Interviewer: The target is orotidine 5'-phosphate decarboxylase: MDNVSFGDIRYNAALGAFEARVDIARNGRTFRYPCRMNGPLDMNASDVRAGLARHAMRMSDSGDLRSVI

The starting antibody Fv, numbered sequentially along its heavy (H:) and light (L:) chains, is: VH: EVQLVESGGDLVKPGGSLKLSCAASGFTFSDYAMSWVRQTPDKRLEWVATINESGSNTYYPDTVKGRFTISRDNAKNTLYLQMSSLKSEDTAMYYCTRYGGTDDSAPGEMVYWGQGTSVTVSS VL: NIMMTQSPSSLAVSAGEKVTMNCKSSQSLSESENSPNILAWYQQKPGQSPKLLIYWADYRYSGVPDRFTGSGSGTDFTLTISSVQTEDLAVYYCHQSYNSTSLTFGGGTKLEIK

Co-folded model of the target and the binder:
Amino acid sequence: MDNVSFGDIRYNAALGAFEARVDIARNGRTFRYPCRMNGPLDMNASDVRAGLARHAMRMSDSGDLRSVI
Amino acid sequence: EVQLVESGGDLVKPGGSLKLSCAASGFTFSDYAMSWVRQTPDKRLEWVATINESGSNTYYPDTVKGRFTISRDNAKNTLYLQMSSLKSEDTAMYYCTRYGGTDDSAPGEMVYWGQGTSVTVSS
Amino acid sequence: NIMMTQSPSSLAVSAGEKVTMNCKSSQSLSESENSPNILAWYQQKPGQSPKLLIYWADYRYSGVPDRFTGSGSGTDFTLTISSVQTEDLAVYYCHQSYNSTSLTFGGGTKLEIK
């Protein structure tokens, strides 16, 4: 099972979205992805984290070269 | 292929009005926030306006607030900039921009830019 | 407003040389050490629109050659070109969207190839 961890989450009011770096740890390597989740500022925090994680997983599945920071 | 095509730039006198259009194609227009950015003759880049996906939120710098209005028609895939009370310092190339890459990369950055439309404000 | 200052304003180098250019913001572009730095670099070649090179200080946008590297944090940021090519002739702009309702650009660094 991949380990997913979240950097500090900020809100981009102009774009109506949460933004964060999301780390996926796999087999001793950490991949850090720039992620976004659209939603209102008062959105449930667990839903925000779930959306950010889904974005990271989509980027991870694409073979993006962001394998190490 | 993402395309942004600006039009409506012209020579106008100070105090005049002008409406710019940006025709968008190659993507689902209503899914993306958009901006106008201008480049003045000295090559400086200045942000002019931002609008969210639905058009419900708009933002402007103080230099144009009250004079410029960004809007969008999602049924026509078109972004607009209505400019009024034009001043000589509004002389610039005006670019239409889209936030975010096609694969959701760079989500808060202006990834696609049109070729621009030229506005000259002169007596 | 967050003021963005770039240096040098221009430079000229030979092809194959390493180039470093700097961008300084009047305020931190991150909330904490674990927050993203909301700083981008754009390239504008003669007669063209700006193109995104780097976002969040050090993420290379798709299709950007790996000779381009962004670095820095807080208020001090650097764009490095490890081995300059003739097609890298451009003006390079830094840009902050940390304040999402008040976006600003640096004044640009013009890169010329001798």

Designer: Every structure and binding outcome here is predicted, not measured.

Interviewer: The first candidate changes G to A at position H:100, which has no steady contact, and E to D at L:31, which grazes target R10. What happens?

Designer: Predicted affinity increases, making this the running best. H:A100 gains a backbone hydrogen bond to target R36, while L:D31 still grazes R10. Alanine may steady the loop, though neither mutation is isolated.

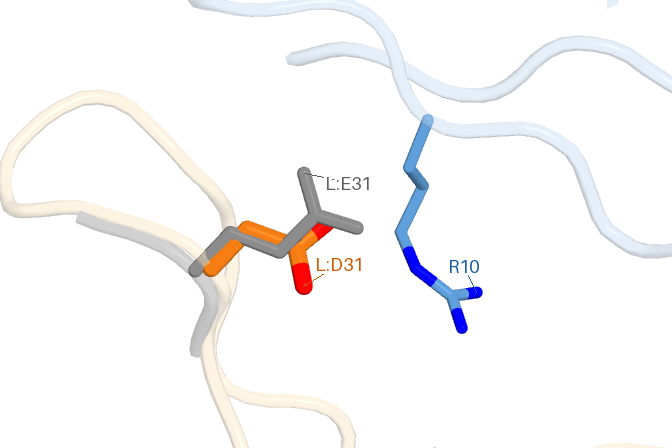
E to D at L:31 beside R10, with old side chains gray, new ones orange and target residues blue. The close-ups each come from a single predicted structure, whose polar contacts are dashed; the description keeps to bonds found in a majority of the models.

Interviewer: What about A to V at H:33, barely reaching target L15, with I to L at L:38, which packs against target R10?

Designer: The pair is expected to help and is carried forward. H:V33 now packs against L15, and L:L38 keeps the R10 contact. Added hydrophobic contact may outweigh a lost salt bridge between H:D103 and target R58.

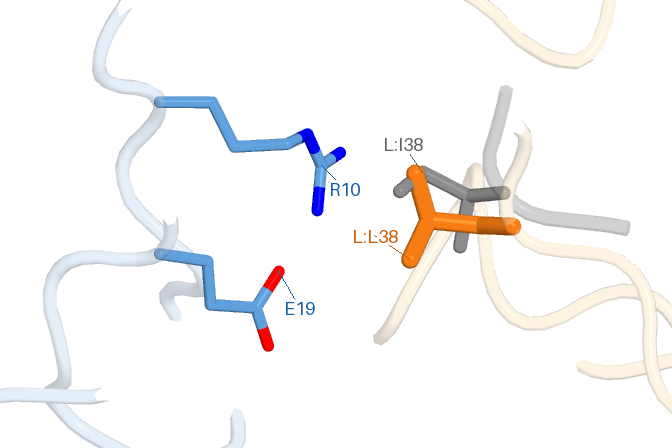
I to L at L:38, with target R10 and E19.

Interviewer: Take T to I at H:102, which brushes target R36, N38, H55 and R58, and Y to F at L:98, whose backbone bonds to R10.

Designer: Predicted affinity decreases sharply, and no reliable pose emerges. Both mutations remove a hydroxyl, perhaps unwelcome on this polar surface.

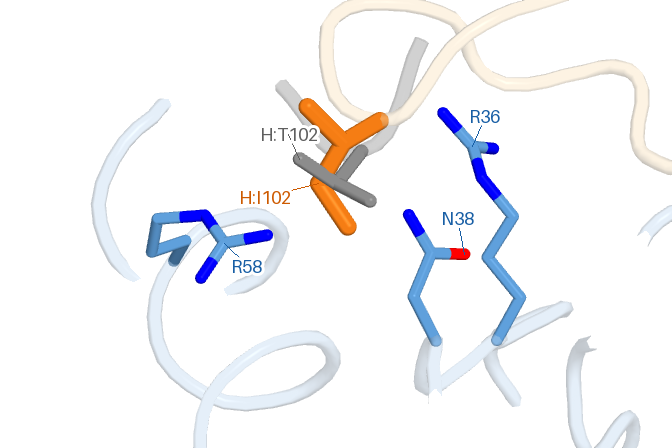
T to I at H:102, with target R36, N38 and R58.

Interviewer: And Y to W at L:98, the R10 partner, with S to T at L:100, which hydrogen-bonds to target N12 and the A14 backbone?

Designer: That is expected to hurt badly, leaving the placement uncertain. Threonine keeps a hydroxyl, but its methyl might crowd a close fit.

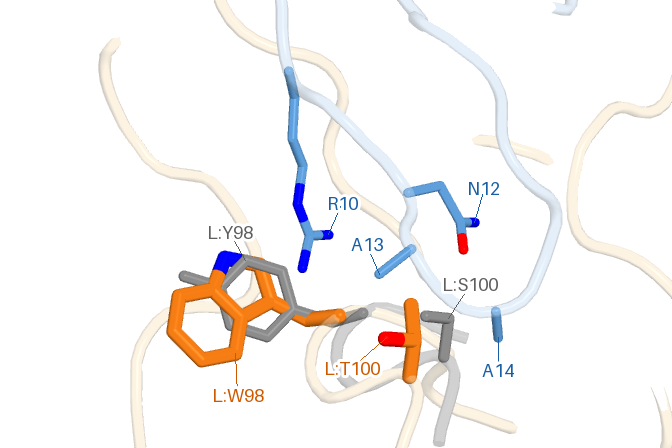
Y to W at L:98 and S to T at L:100, with target R10, N12, A13 and A14.

Interviewer: Suppose Y to W at L:98 comes instead with E to Y at H:53, which skims target N38.

Designer: Predicted affinity decreases. H:Y53 hydrogen-bonds to target R36 and the L15 backbone, and L:W98 retains the R10 bond, so contacts don't explain the decline. Tryptophan can evidently keep a pose, which casts suspicion on the previous candidate's threonine.

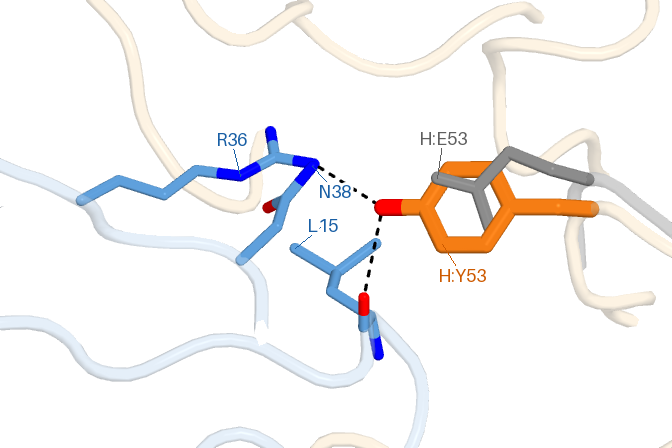
E to Y at H:53, with target L15, R36 and N38.

Interviewer: How do smaller residues fare at those R10 and N12 contacts: Y to L at L:98 and S to G at L:100?

Designer: They are expected to hurt greatly, and the model finds no convincing complex. Glycine lacks serine's hydrogen-bonding hydroxyl and may loosen the loop.

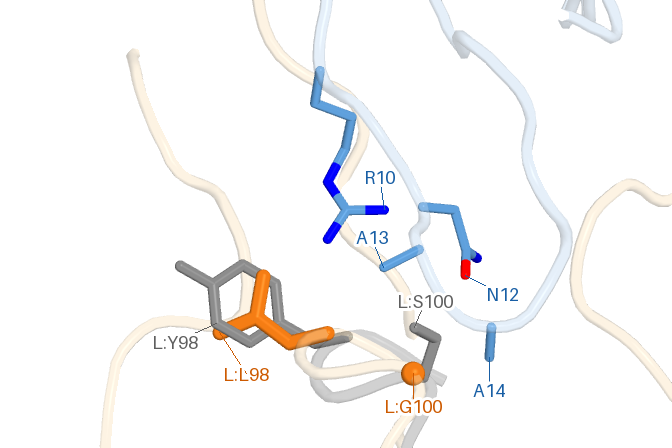
Y to L at L:98 and S to G at L:100, with target R10, N12, A13 and A14.

Interviewer: Next come G to F at H:101 and D to I at H:103, which lightly touch target R36 and R58, respectively.

Designer: Predicted affinity decreases steeply, without a dependable pose. Bulky hydrophobic groups probably suit these arginines poorly, and the loop loses glycine's flexibility.

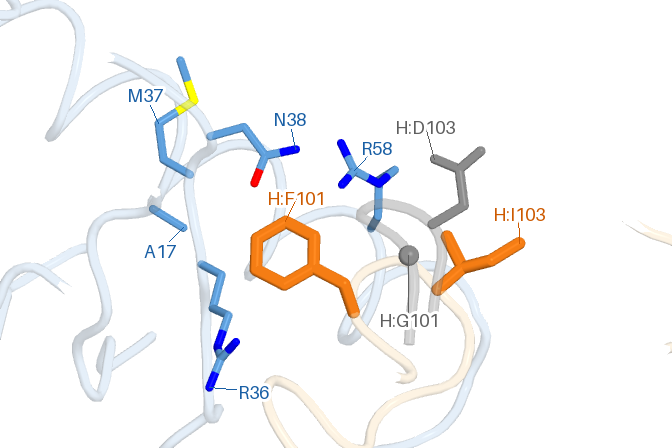
G to F at H:101 and D to I at H:103, with target R36, N38 and R58.

Interviewer: What of Y to F at H:59, resting against target A14, plus Y to E at L:98, the R10 partner?

Designer: The combination is expected to hurt severely, and its pose is unresolved. The R10 bond uses L:98's backbone, so a complementary charge need not replace whatever support the ring provides.

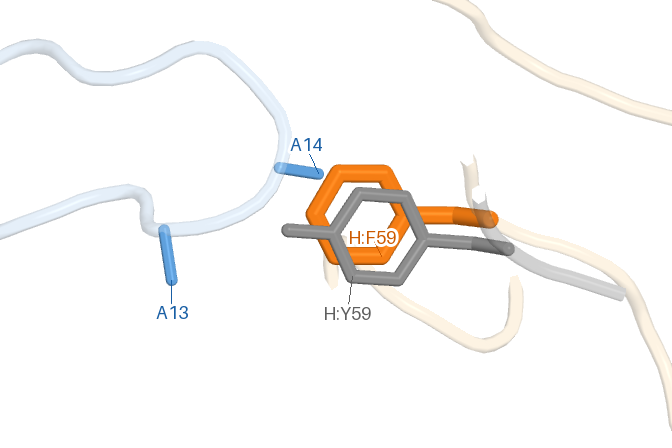
Y to F at H:59, with target A13 and A14.

Interviewer: Consider G to I at H:101, grazing target R36, and D back to E at L:31, grazing R10.

Designer: Predicted affinity decreases substantially. H:I101 packs against target L15 and L:E31 forms a salt bridge with R10, but backbone bonds vanish from H:A100 to R36 and from L:E33 and L:S35 to target R21. Those losses plausibly outweigh the gains.

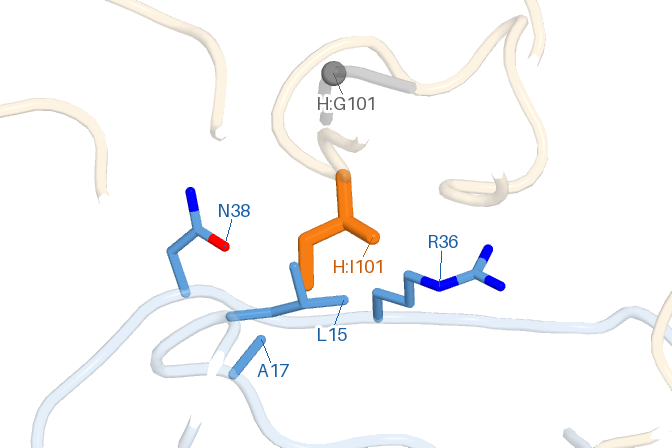
G to I at H:101, with target L15, R36 and N38.

Interviewer: What follows from S to R at L:32, hydrogen-bonded to target D8, and S to Y at L:100, bonded to N12 and A14?

Designer: A large decrease in predicted affinity, with no trustworthy pose. Arginine could complement D8, but these serine sites may lack room for large replacements.

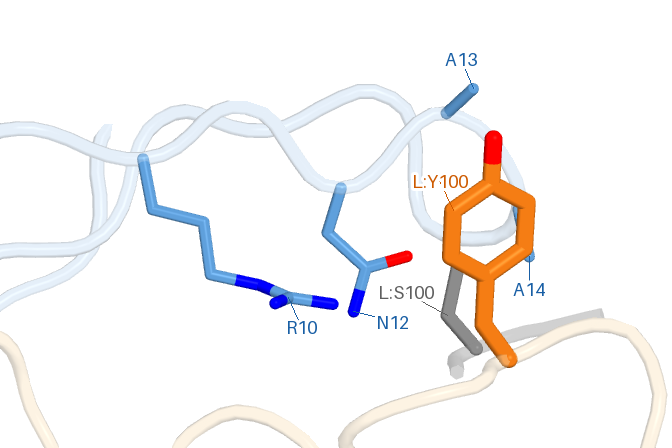
S to Y at L:100, with target R10, N12, A13 and A14.

Interviewer: L:E33 and L:S35 both bond to target R21 through their backbones. What about E to Q at L:33 and S to K at L:35?

Designer: These are expected to hurt considerably, and no pose is credible. Removing a negative charge and adding a positive one near arginine is likely unfavorable.

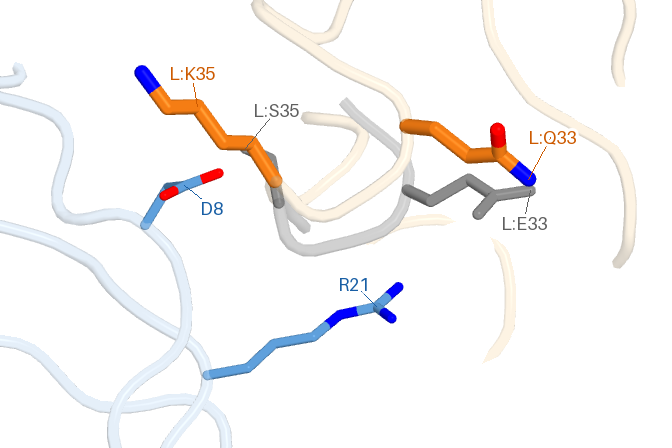
E to Q at L:33 and S to K at L:35, with target D8 and R21.

Interviewer: Now S to I at H:105, which lacks a steady contact, and W to L at L:56, which lies against target E19, A20, R21 and P34.

Designer: Predicted affinity decreases markedly, and the docking becomes uncertain. Leucine probably cannot cover the strand surface that tryptophan's broad ring spans.

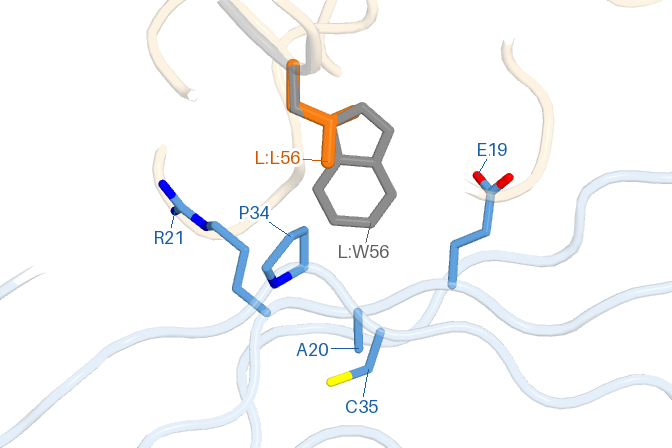
W to L at L:56, laid onto the earlier design's pose, with target E19, A20, R21 and P34.

Interviewer: G to I at H:101, near target R36, returns with N to D at L:34, which packs against target D8 and shares a backbone bond with it. The result?

Designer: It is expected to hurt. H:I101 again meets L15 and L:D34 keeps the backbone bond, but two negative charges now sit close, suggesting repulsion. L:S100 also loses its bond to target A14, although H:D104 gains a salt bridge with target R58.

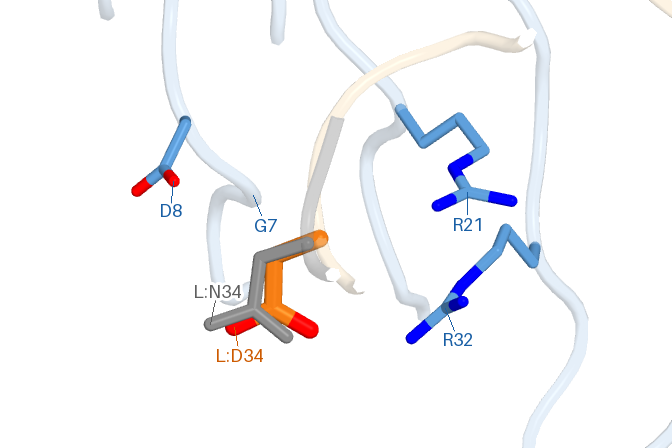
N to D at L:34, with target G7, D8, R21 and R32.

Interviewer: How about N to R at L:34, the D8 partner, and Y to Q at L:59, which packs against target P34 and bonds to the R32 backbone?

Designer: Predicted affinity decreases heavily, with no settled pose. Glutamine gives up the ring against proline, and arginine may be too long for its site.

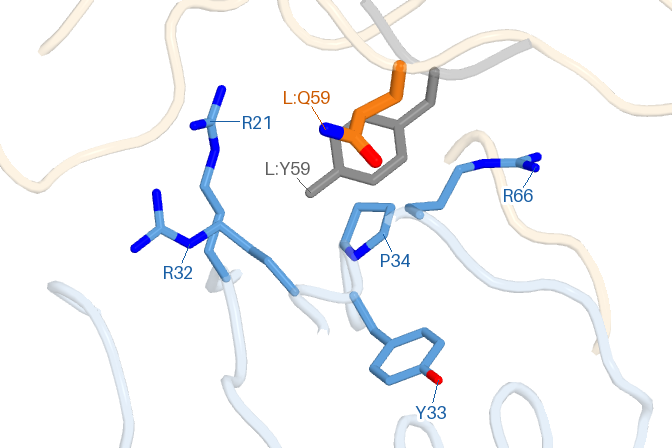
Y to Q at L:59, with target R21, R32, Y33 and P34.

Interviewer: And Y to H at L:59, at that same contact, with S to I at L:35, the R21 partner?

Designer: This is expected to hurt a great deal, and the pose is unreliable. Histidine may not reach the R32 backbone, while branched isoleucine could distort its loop.

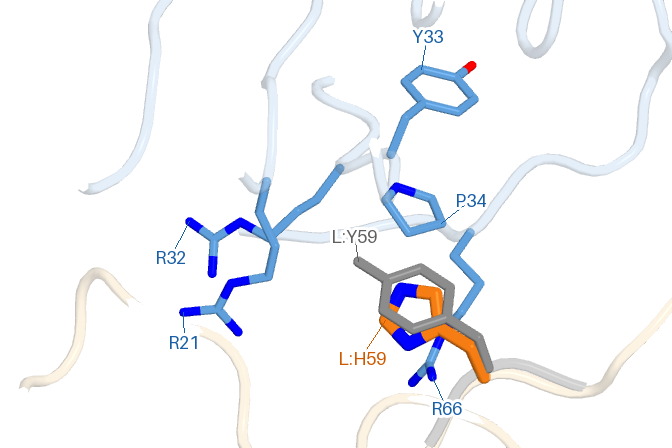
Y to H at L:59, laid onto the earlier design's pose, with target R21, R32, Y33 and P34.

Interviewer: Take D to N at L:31 and T to M at L:101, which only brush target R10 and A14, respectively.

Designer: Predicted affinity decreases sharply, leaving no clear binding mode. Such faint contacts don't explain so large an effect.

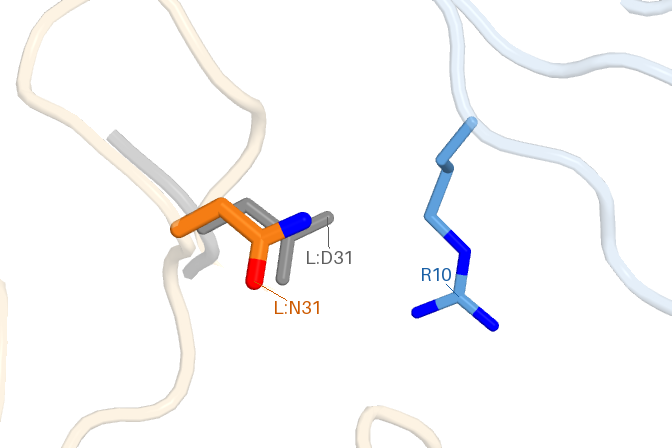
D to N at L:31, with target R10.

Interviewer: What happens with Y to E at H:59, against target A14, and N to Q at L:34, against D8?

Designer: They are expected to hurt badly, again without a reliable pose. Glutamate is probably a poor packing partner for alanine, and longer glutamine may upset the fit at D8.

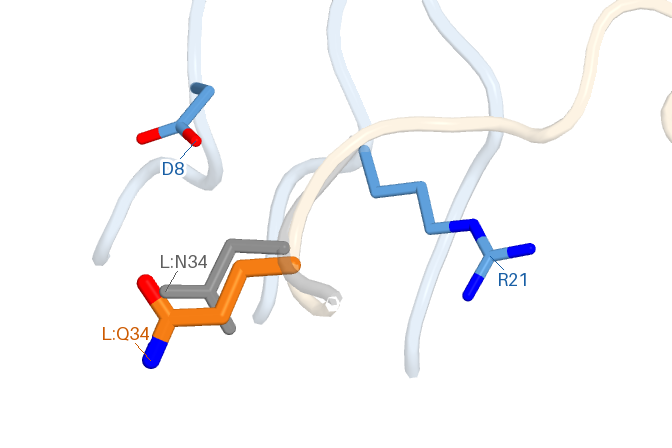
N to Q at L:34, with target D8 and R21.

Interviewer: What about V back to A at H:33, which packs against target L15, with N to R at H:52, which has no steady contact?

Designer: Predicted affinity increases greatly, giving a new running best. H:R52 hydrogen-bonds to the target's A13 and A14 backbone and packs against A14 and L15, while H:A33 scarcely reaches L15. H:Y59 regains a bond to A13, H:D103 recovers its R58 salt bridge, and L:T101 packs against A14. Arginine probably anchors this target loop, with alanine perhaps making room, but their effects aren't separated.

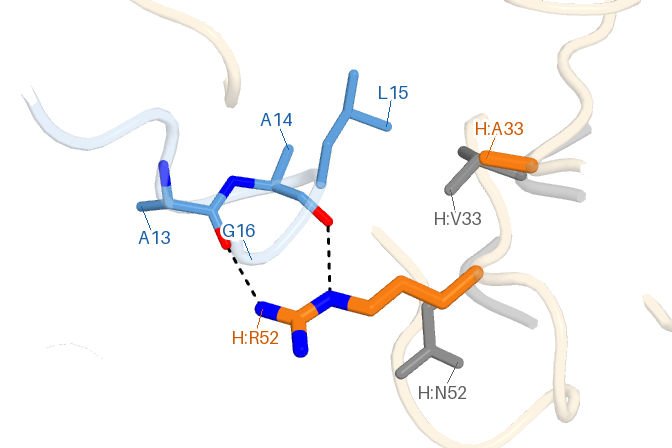
N to R at H:52 and V to A at H:33, with target A13, A14, L15 and G16.

Interviewer: Which design is best overall?

Designer: That one, with a confidently modelled interface and predicted affinity far above the start. It carries H:R52, H:A100, L:D31 and L:L38: VH: EVQLVESGGDLVKPGGSLKLSCAASGFTFSDYAMSWVRQTPDKRLEWVATIRESGSNTYYPDTVKGRFTISRDNAKNTLYLQMSSLKSEDTAMYYCTRYAGTDDSAPGEMVYWGQGTSVTVSS VL: NIMMTQSPSSLAVSAGEKVTMNCKSSQSLSDSENSPNLLAWYQQKPGQSPKLLIYWADYRYSGVPDRFTGSGSGTDFTLTISSVQTEDLAVYYCHQSYNSTSLTFGGGTKLEIK

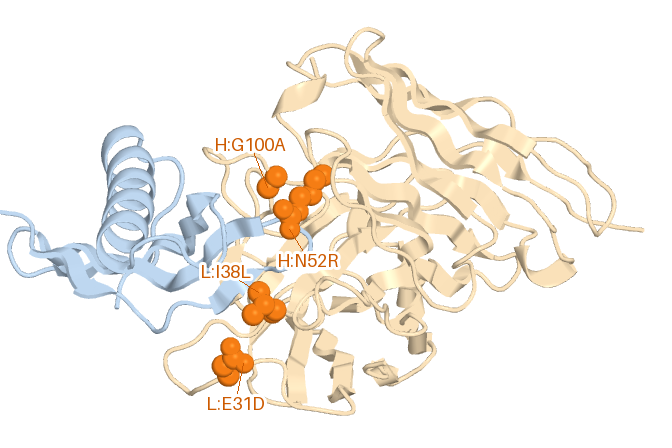
The final complex, with the target pale blue, the binder pale orange and side chains differing from the start as orange spheres.

Interviewer: What does this target want from a binder?

Designer: The predictions favor hydrogen-bond donors and close packing around the target's N12 to L15 stretch, supplied by H:R52, H:Y59 and small, polar L:S100. They favor the aromatic rings of L:Y55, L:W56 and L:Y59 around target P34, with L:L38 and L:Y98 at R10. The H:100 to H:104 stretch supplies backbone bonds to target R36 and H55 and an acid for R58, while polar L:32 to L:35 holds target D8 and R21.

They disfavor bulk at H:101, negative charge beside D8, replacing the interface serines or rings, and new contacts that cost backbone bonds. Since the mutations all come in pairs, these single-position preferences remain inferences.